# Substitutions in a nanobody designed against a Lacticaseibacillus DUF2642 protein

Target, a DUF2642 domain-containing protein from Lacticaseibacillus (possibly one domain of it): MAQRPEEITNLLQDALHTQHEVAINTIDRHRLKGRVVDIEAATVKPYNERGVITVATGRGAKRIQAYAISQIKYN

Starting nanobody: QVQLQESGGGLVQAGGSLRLSCAASGSTSGIFLMGWYRQAPGKEREFVATISRGGSTYYADSVKGRFTISRDNAKNTVYLQMNSLKPEDTAVYYCAVRALGPDNPLAIYTYWGQGTQVTVSS

This is the structural model for those sequences.
Amino acid sequence: MAQRPEEITNLLQDALHTQHEVAINTIDRHRLKGRVVDIEAATVKPYNERGVITVATGRGAKRIQAYAISQIKYN
Amino acid sequence: QVQLQESGGGLVQAGGSLRLSCAASGSTSGIFLMGWYRQAPGKEREFVATISRGGSTYYADSVKGRFTISRDNAKNTVYLQMNSLKPEDTAVYYCAVRALGPDNPLAIYTYWGQGTQVTVSS
């Protein structure tokens, strides 16, 4: 079942606030695990729900476009 | 180490406004999240609001629409604008920050301020 964009957005916000580790799959089939440490919201409609997500991983910080996330779950 | 200093608390009538400030000093480069919590007498400390370095904000339902969190990155300072205050908002308000460890990006530290009293009279 595909994860809805609203669910992804809500879980990113919750993960940032709670600092639980997450597992993220991207639409180009990359996987990463870490903690969400920043969310930079888009300022231009219709992209106001898009943003840049910064994830702290064991291999350093990774910046991901929010729209590129196909799945996020708590790990 | 991060040191936090809150200010701006006080006594205010219901319907009034206060602006809290919290300045972070010390090793601040790793700070990625700043926020406010509060604790009323006899209750557990509860979440109020957070703001990320990138400006993403998150609020407790009880304060949405009345409180606004903001930050000044140049001063490493977070603010809480509290409008339409109610007696139920009476509490000690604590600033908190989360910071990444300098040598281990998976190490996350939480630092707390000393608290500032907010009292809202009816």
């Amino acid at each position: 079942m595909a994860q809805r964009p609203e669910e992804i957005t809500n879980l990113l916000q919750d993960a940032l606030h709670t600092q639980h580790e997450v597992a993220i799959n991207t639409i180009d089939r990359h996987r990463l695990k870490g903690r969400v440490v920043d969310i930079e919201a888009a300022t231009v409609k219709p992209y106001n729900e898009r943003g840049v997500i910064t994830v702290a991983t064991g291999r350093g910080a990774k910046r991901i476009q929010a729209y590129a996330i196909s799945q996020i779950k708590y790990n | 180490q991060v040191q936090l200093q809150e200010s701006g608390g006080g006594l205010v009538q219901a319907g009034g406004s206060l602006r809290l400030s919290c300045a972070a000093s010390g090793s601040t480069s790793g700070i990625f999240l700043m926020g406010w919590y509060r604790q009323a007498p006899g209750k557990e400390r509860e979440f109020v609001a957070t703001i990320s370095r990138g400006g993403s904000t998150y609020y407790a339902d009880s304060v949405k629409g009345r409180f606004t969190i903001s930050r000044d990155n140049a001063k490493n300072t977070v603010y809480l604008q509290m409008n339409s205050l109610k007696p139920e908002d009476t509490a000690v308000y604590y600033c908190a920050v989360r910071a990444l460890g300098p040598d281990n990006p998976l190490a996350i530290y939480t630092y707390w301020g000393q608290g500032t009293q907010v009292t809202v009279s009816s």

The site spanned a target helix bearing Q13, L16 and H17, a strand bearing R35, V37, D38 and I39, and the loop residues Q19, T57 and G58. The nanobody's CDR1 lay against target L16, Q19 and V37, its CDR2 against Q13, H17, D38 and I39, and its CDR3 against Q19, R35, T57 and G58. Framework residue F47 also met target H17.

Numbering is sequential along each chain, and substitutions always refer to the binder. All structures and binding outcomes described here were predicted by computation, and none was measured.

## R98N

R98N performed on a par with the starting design in silico and was not kept. In CDR3, arginine had rested against target Q19, which the shorter asparagine only grazed. Elsewhere, binder L33 and T50 engaged target H17 in place of F47, with no net benefit.

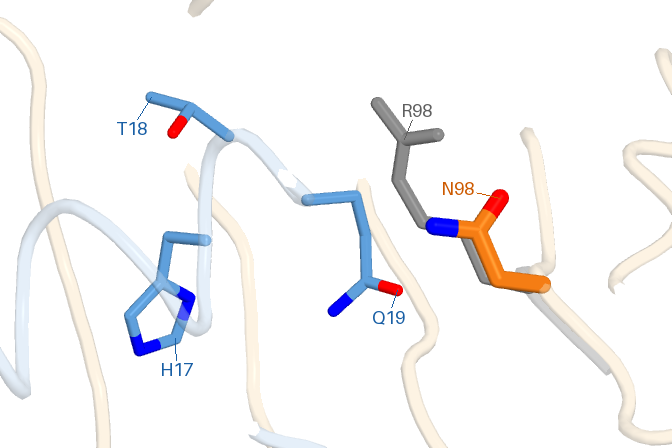
R98N near target H17, T18 and Q19, with the old side chain in gray, the new one in orange and target residues in blue. Only one of the repeated predictions is pictured each time, with dashes for its possible hydrogen bonds; only those that persist from model to model count as bonds in the text.

## I108R

With I108R, the design again matched the start in silico, and isoleucine stayed. This CDR3 residue had packed against target R35. Arginine preserved that contact and added packing and hydrogen bonds with target Q19, but it also put a positive charge beside R35. Repulsion may have cancelled the gain.

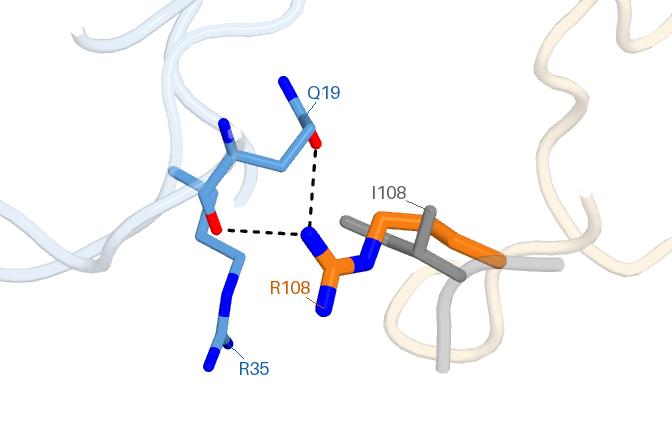
I108R beside target Q19 and R35.

## S56W

S56W outperformed the start by a wide margin in silico and became the best design so far. The CDR2 serine had hydrogen-bonded to target Q13 and touched I39. Tryptophan gave up the bond but spread across target Q13, L16, H17 and I39, so its broad ring probably buried nonpolar surface between helix and strand that serine left exposed. In CDR3, binder L100 and P105 also gained contact with target A56 and G58, respectively.

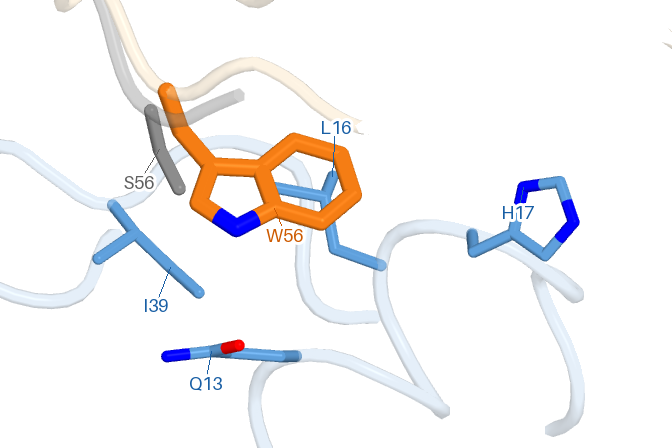
S56W with target Q13, L16, H17 and I39.

## W56R

Arginine at the same position, W56R, severely underperformed tryptophan in silico and was discarded. The packing across target Q13, L16, H17 and I39 gave way to a complex that could not be modelled reliably. A long, flexible cation was presumably a poor replacement for a rigid ring over L16 and I39.

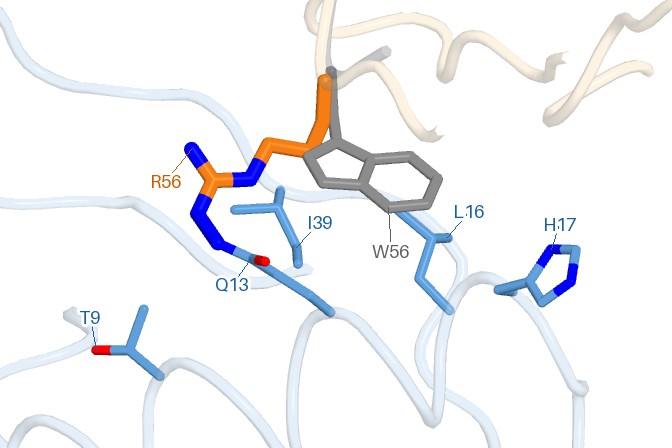
W56R with target T9, Q13, L16, H17 and I39.

## G54H

G54H underperformed the best design so far in silico and was dropped. The CDR2 glycine had bonded to target D38 through its backbone. Histidine also hydrogen-bonded to D38 and reached target E40, but binder W56 lost target H17, and binder L100 and P105 lost target A56 and G58. Accommodating the ring may have eased the nanobody away from those contacts.

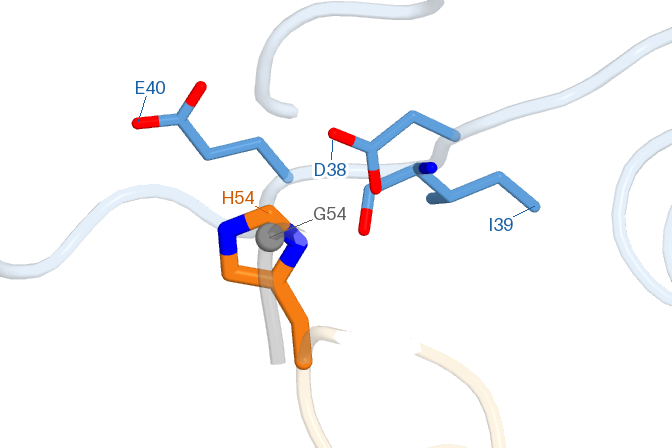
G54H beside target D38, I39 and E40.

## L33N

A large loss followed L33N, which underperformed in silico and was not retained. The CDR1 leucine had packed against target L16, whereas the asparagine design had no dependable binding pose. A polar amide, though similar in size, probably could not replace the hydrophobic pairing of the leucines.

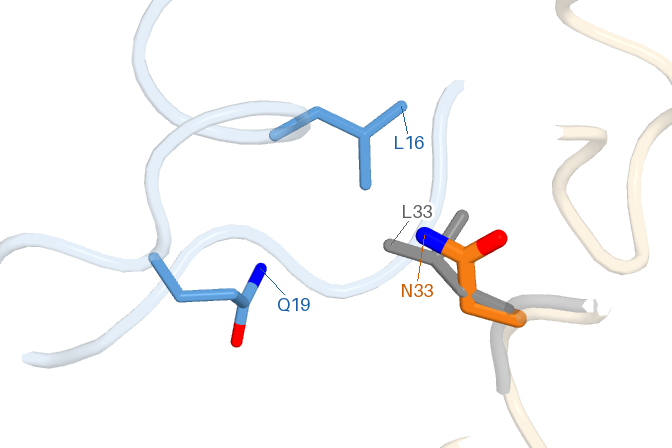
L33N near target L16 and Q19.

## L100R

L100R also underperformed heavily in silico, so leucine remained. This CDR3 side chain had sat against the methyl group of target A56. With arginine, the nanobody's placement became uncertain, possibly because a bulky charged group was hard to fit against this small nonpolar surface.

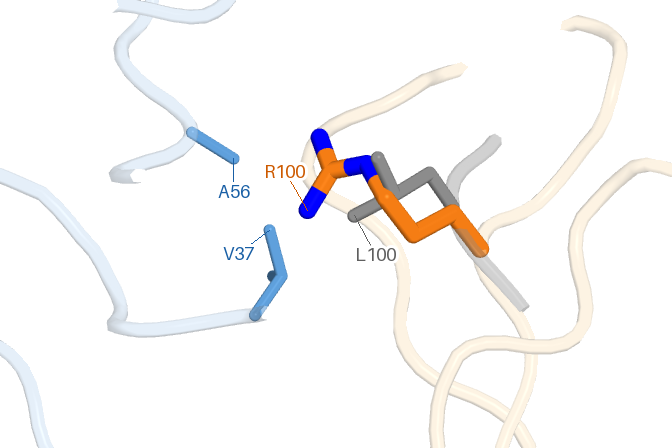
L100R near target V37 and A56.

## R98N revisited

R98N, now made alongside W56, was level with the best design so far in silico and was again left out. Arginine's packing against target Q19 disappeared, and asparagine formed no persistent contact. Both R98N designs suggested that this interaction contributed little.

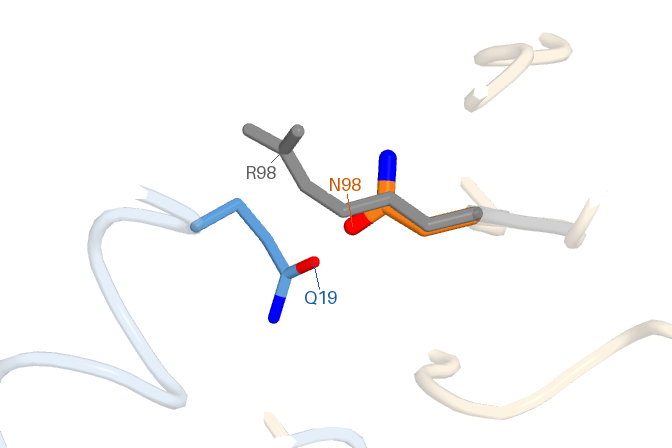
R98N beside target Q19.

## T50Y

The T50Y design underperformed by a large margin in silico and was set aside. The CDR2 threonine had only brushed target H17, and tyrosine yielded no reliable pose. Binder F47, W56 and Y58 already surrounded that histidine, which may have left no room for another ring.

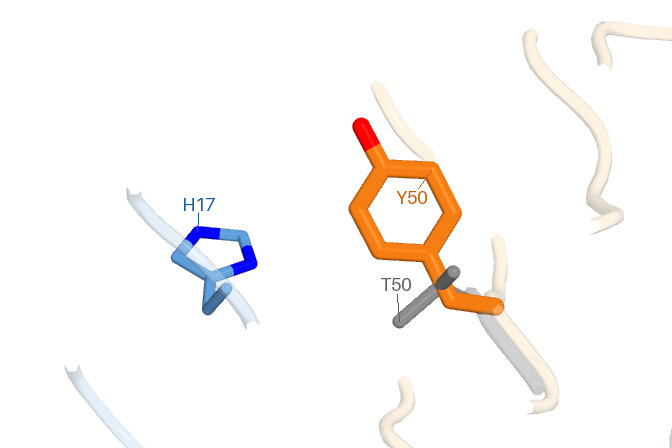
T50Y beside target H17.

## G54Y

G54Y underperformed sharply in silico, and glycine was retained. Where the glycine backbone had bonded to target D38, tyrosine produced no trustworthy arrangement of the chains. Together with the milder loss from histidine, this suggested limited space beside the target strand.

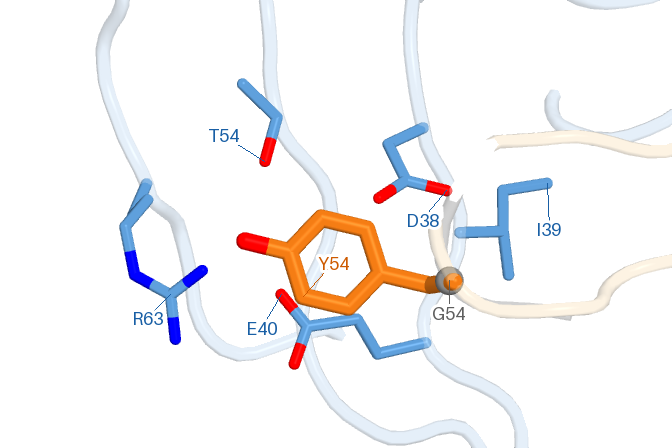
G54Y laid onto the earlier design's pose, with target D38, I39, E40, T54 and R63.

## G54L + P105G

Together, G54L + P105G underperformed the best design so far in silico, and neither was kept. Leucine traded the backbone bond to target D38 for packing against E40. In CDR3, proline had rested on target G58, whereas glycine merely skimmed that region.

The pose shifted: binder R53 gained a salt bridge to target D38, and binder L33 and T50 replaced F47 at target H17. However, binder S52 lost its bond to target D38, and W56 came off target L16. Bulk at position 54 or a more flexible CDR3 could have been responsible, but the paired design could not separate them.

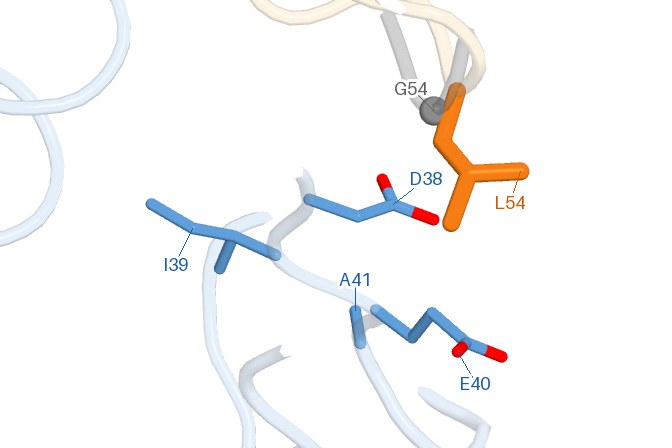
G54L with target D38, I39, E40 and A41, the old binder laid onto the new pose.

## R53K

R53K made no appreciable difference in silico and was not adopted. Arginine and lysine at this CDR2 position each made only marginal contact with target D38. The exchange preserved the positive charge and had little interface to disturb.

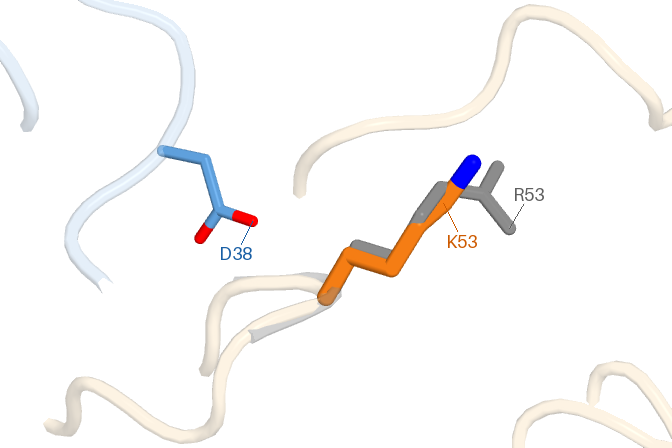
R53K near target D38.

## W56D

Aspartate, in W56D, underperformed tryptophan in silico and was not carried forward. It hydrogen-bonded to target Q13 and H17 and still touched L16 and I39, but offered much less nonpolar surface. Neighboring contacts rearranged: binder L33 moved from target L16 to H17, binder T50 and S52 gained contacts, and F47 and L100 lost theirs. The new bonds may explain why aspartate cost less than arginine, although they apparently did not make up for the ring.

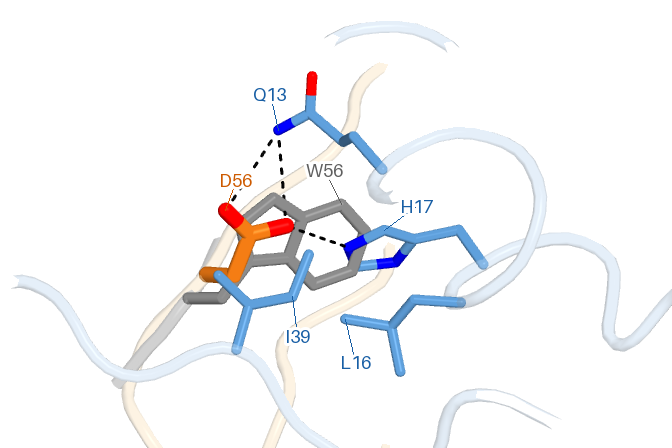
W56D with target Q13, L16, H17 and I39.

## F32I + Y58K

The pair F32I + Y58K outperformed the S56W design in silico and became the best design so far. In CDR1, isoleucine packed against target Q19 and V37, as phenylalanine had. In CDR2, lysine took over tyrosine's contact with target H17. The unchanged partners did not explain the gain, and neither substitution could be credited alone.

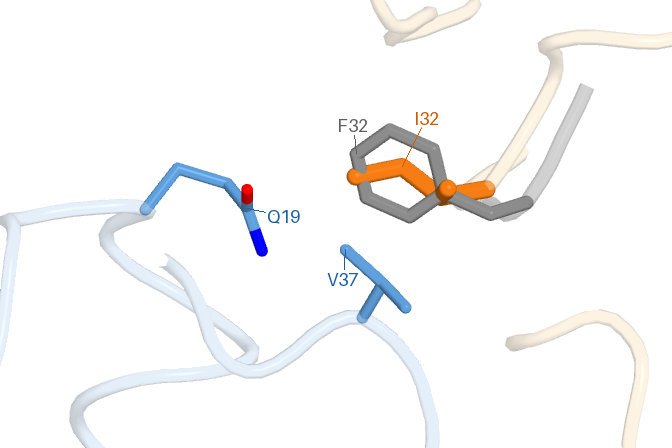
F32I beside target Q19 and V37.

## G54S

Adding G54S gave a design that outperformed the best so far in silico, and it was carried forward. Serine preserved glycine's backbone bond to target D38, added hydrogen bonds to D38 and the backbone of I39, and packed against E40. Unlike histidine, tyrosine or leucine, it was probably small enough to add contacts without displacing the loop.

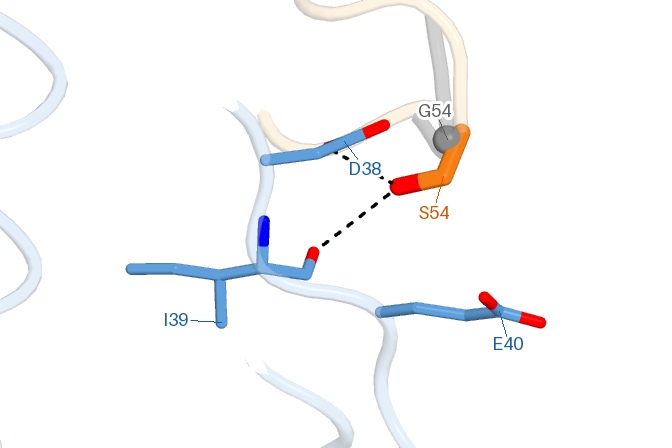
G54S with target D38, I39 and E40.

## S52F

S52F greatly underperformed the best design so far in silico, so serine stayed. This CDR2 residue had hydrogen-bonded to target D38, and the phenylalanine design could not be placed with confidence. Removing the hydroxyl and crowding the strand with a ring were both plausible causes.

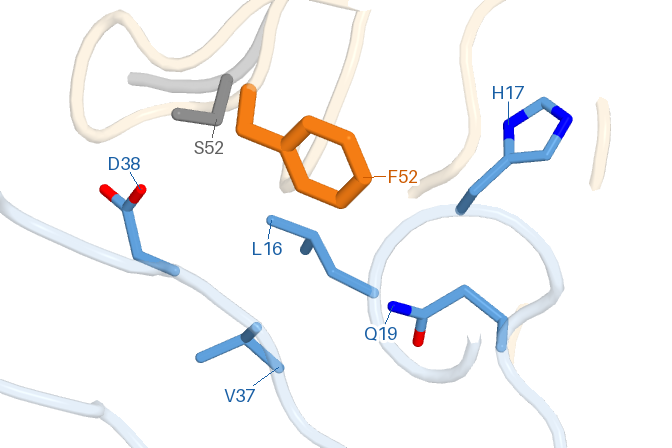
S52F laid onto the earlier design's pose, with target L16, H17, Q19, V37 and D38.

## The final design

The overall best design carried F32I + G54S + S56W + Y58K. It far outperformed the start in silico, and its interface was predicted with confidence.

Final sequence: QVQLQESGGGLVQAGGSLRLSCAASGSTSGIILMGWYRQAPGKEREFVATISRSGWTKYADSVKGRFTISRDNAKNTVYLQMNSLKPEDTAVYYCAVRALGPDNPLAIYTYWGQGTQVTVSS

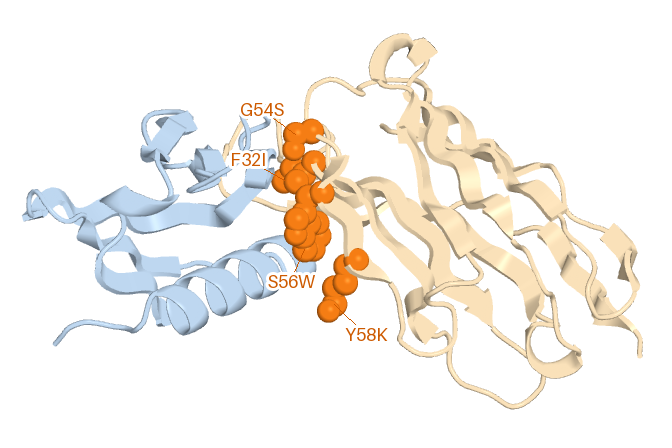
The final complex, with the target in pale blue, the binder in pale orange and side chains that differ from the start as orange spheres.

## What this target wants from a binder

The predictions favored a large aromatic side chain at binder position 56, covering target Q13, L16 and H17. They also favored nonpolar support from binder L33, against target L16, and from binder L100, which lay against target V37 in the final model. At the target strand, they favored small hydrogen-bonding residues, with binder S52 and S54 both engaging target D38.

Binder I32, against target Q19 and V37, and K58, against target H17, were favored as a pair. Binder F47, P105, L106 and I108 completed the modelled interface, though none was individually shown to be essential. Positions 53, 98 and 108 tolerated the substitutions tried without benefit.

The predictions argued against charged residues at binder positions 56 and 100, a polar amide at 33, and large rings at 50, 52 and 54. Extra hydrogen bonds accompanied a predicted gain when the surrounding interface was preserved and the side chain was small, but not when they came with lost packing or a nearby like charge.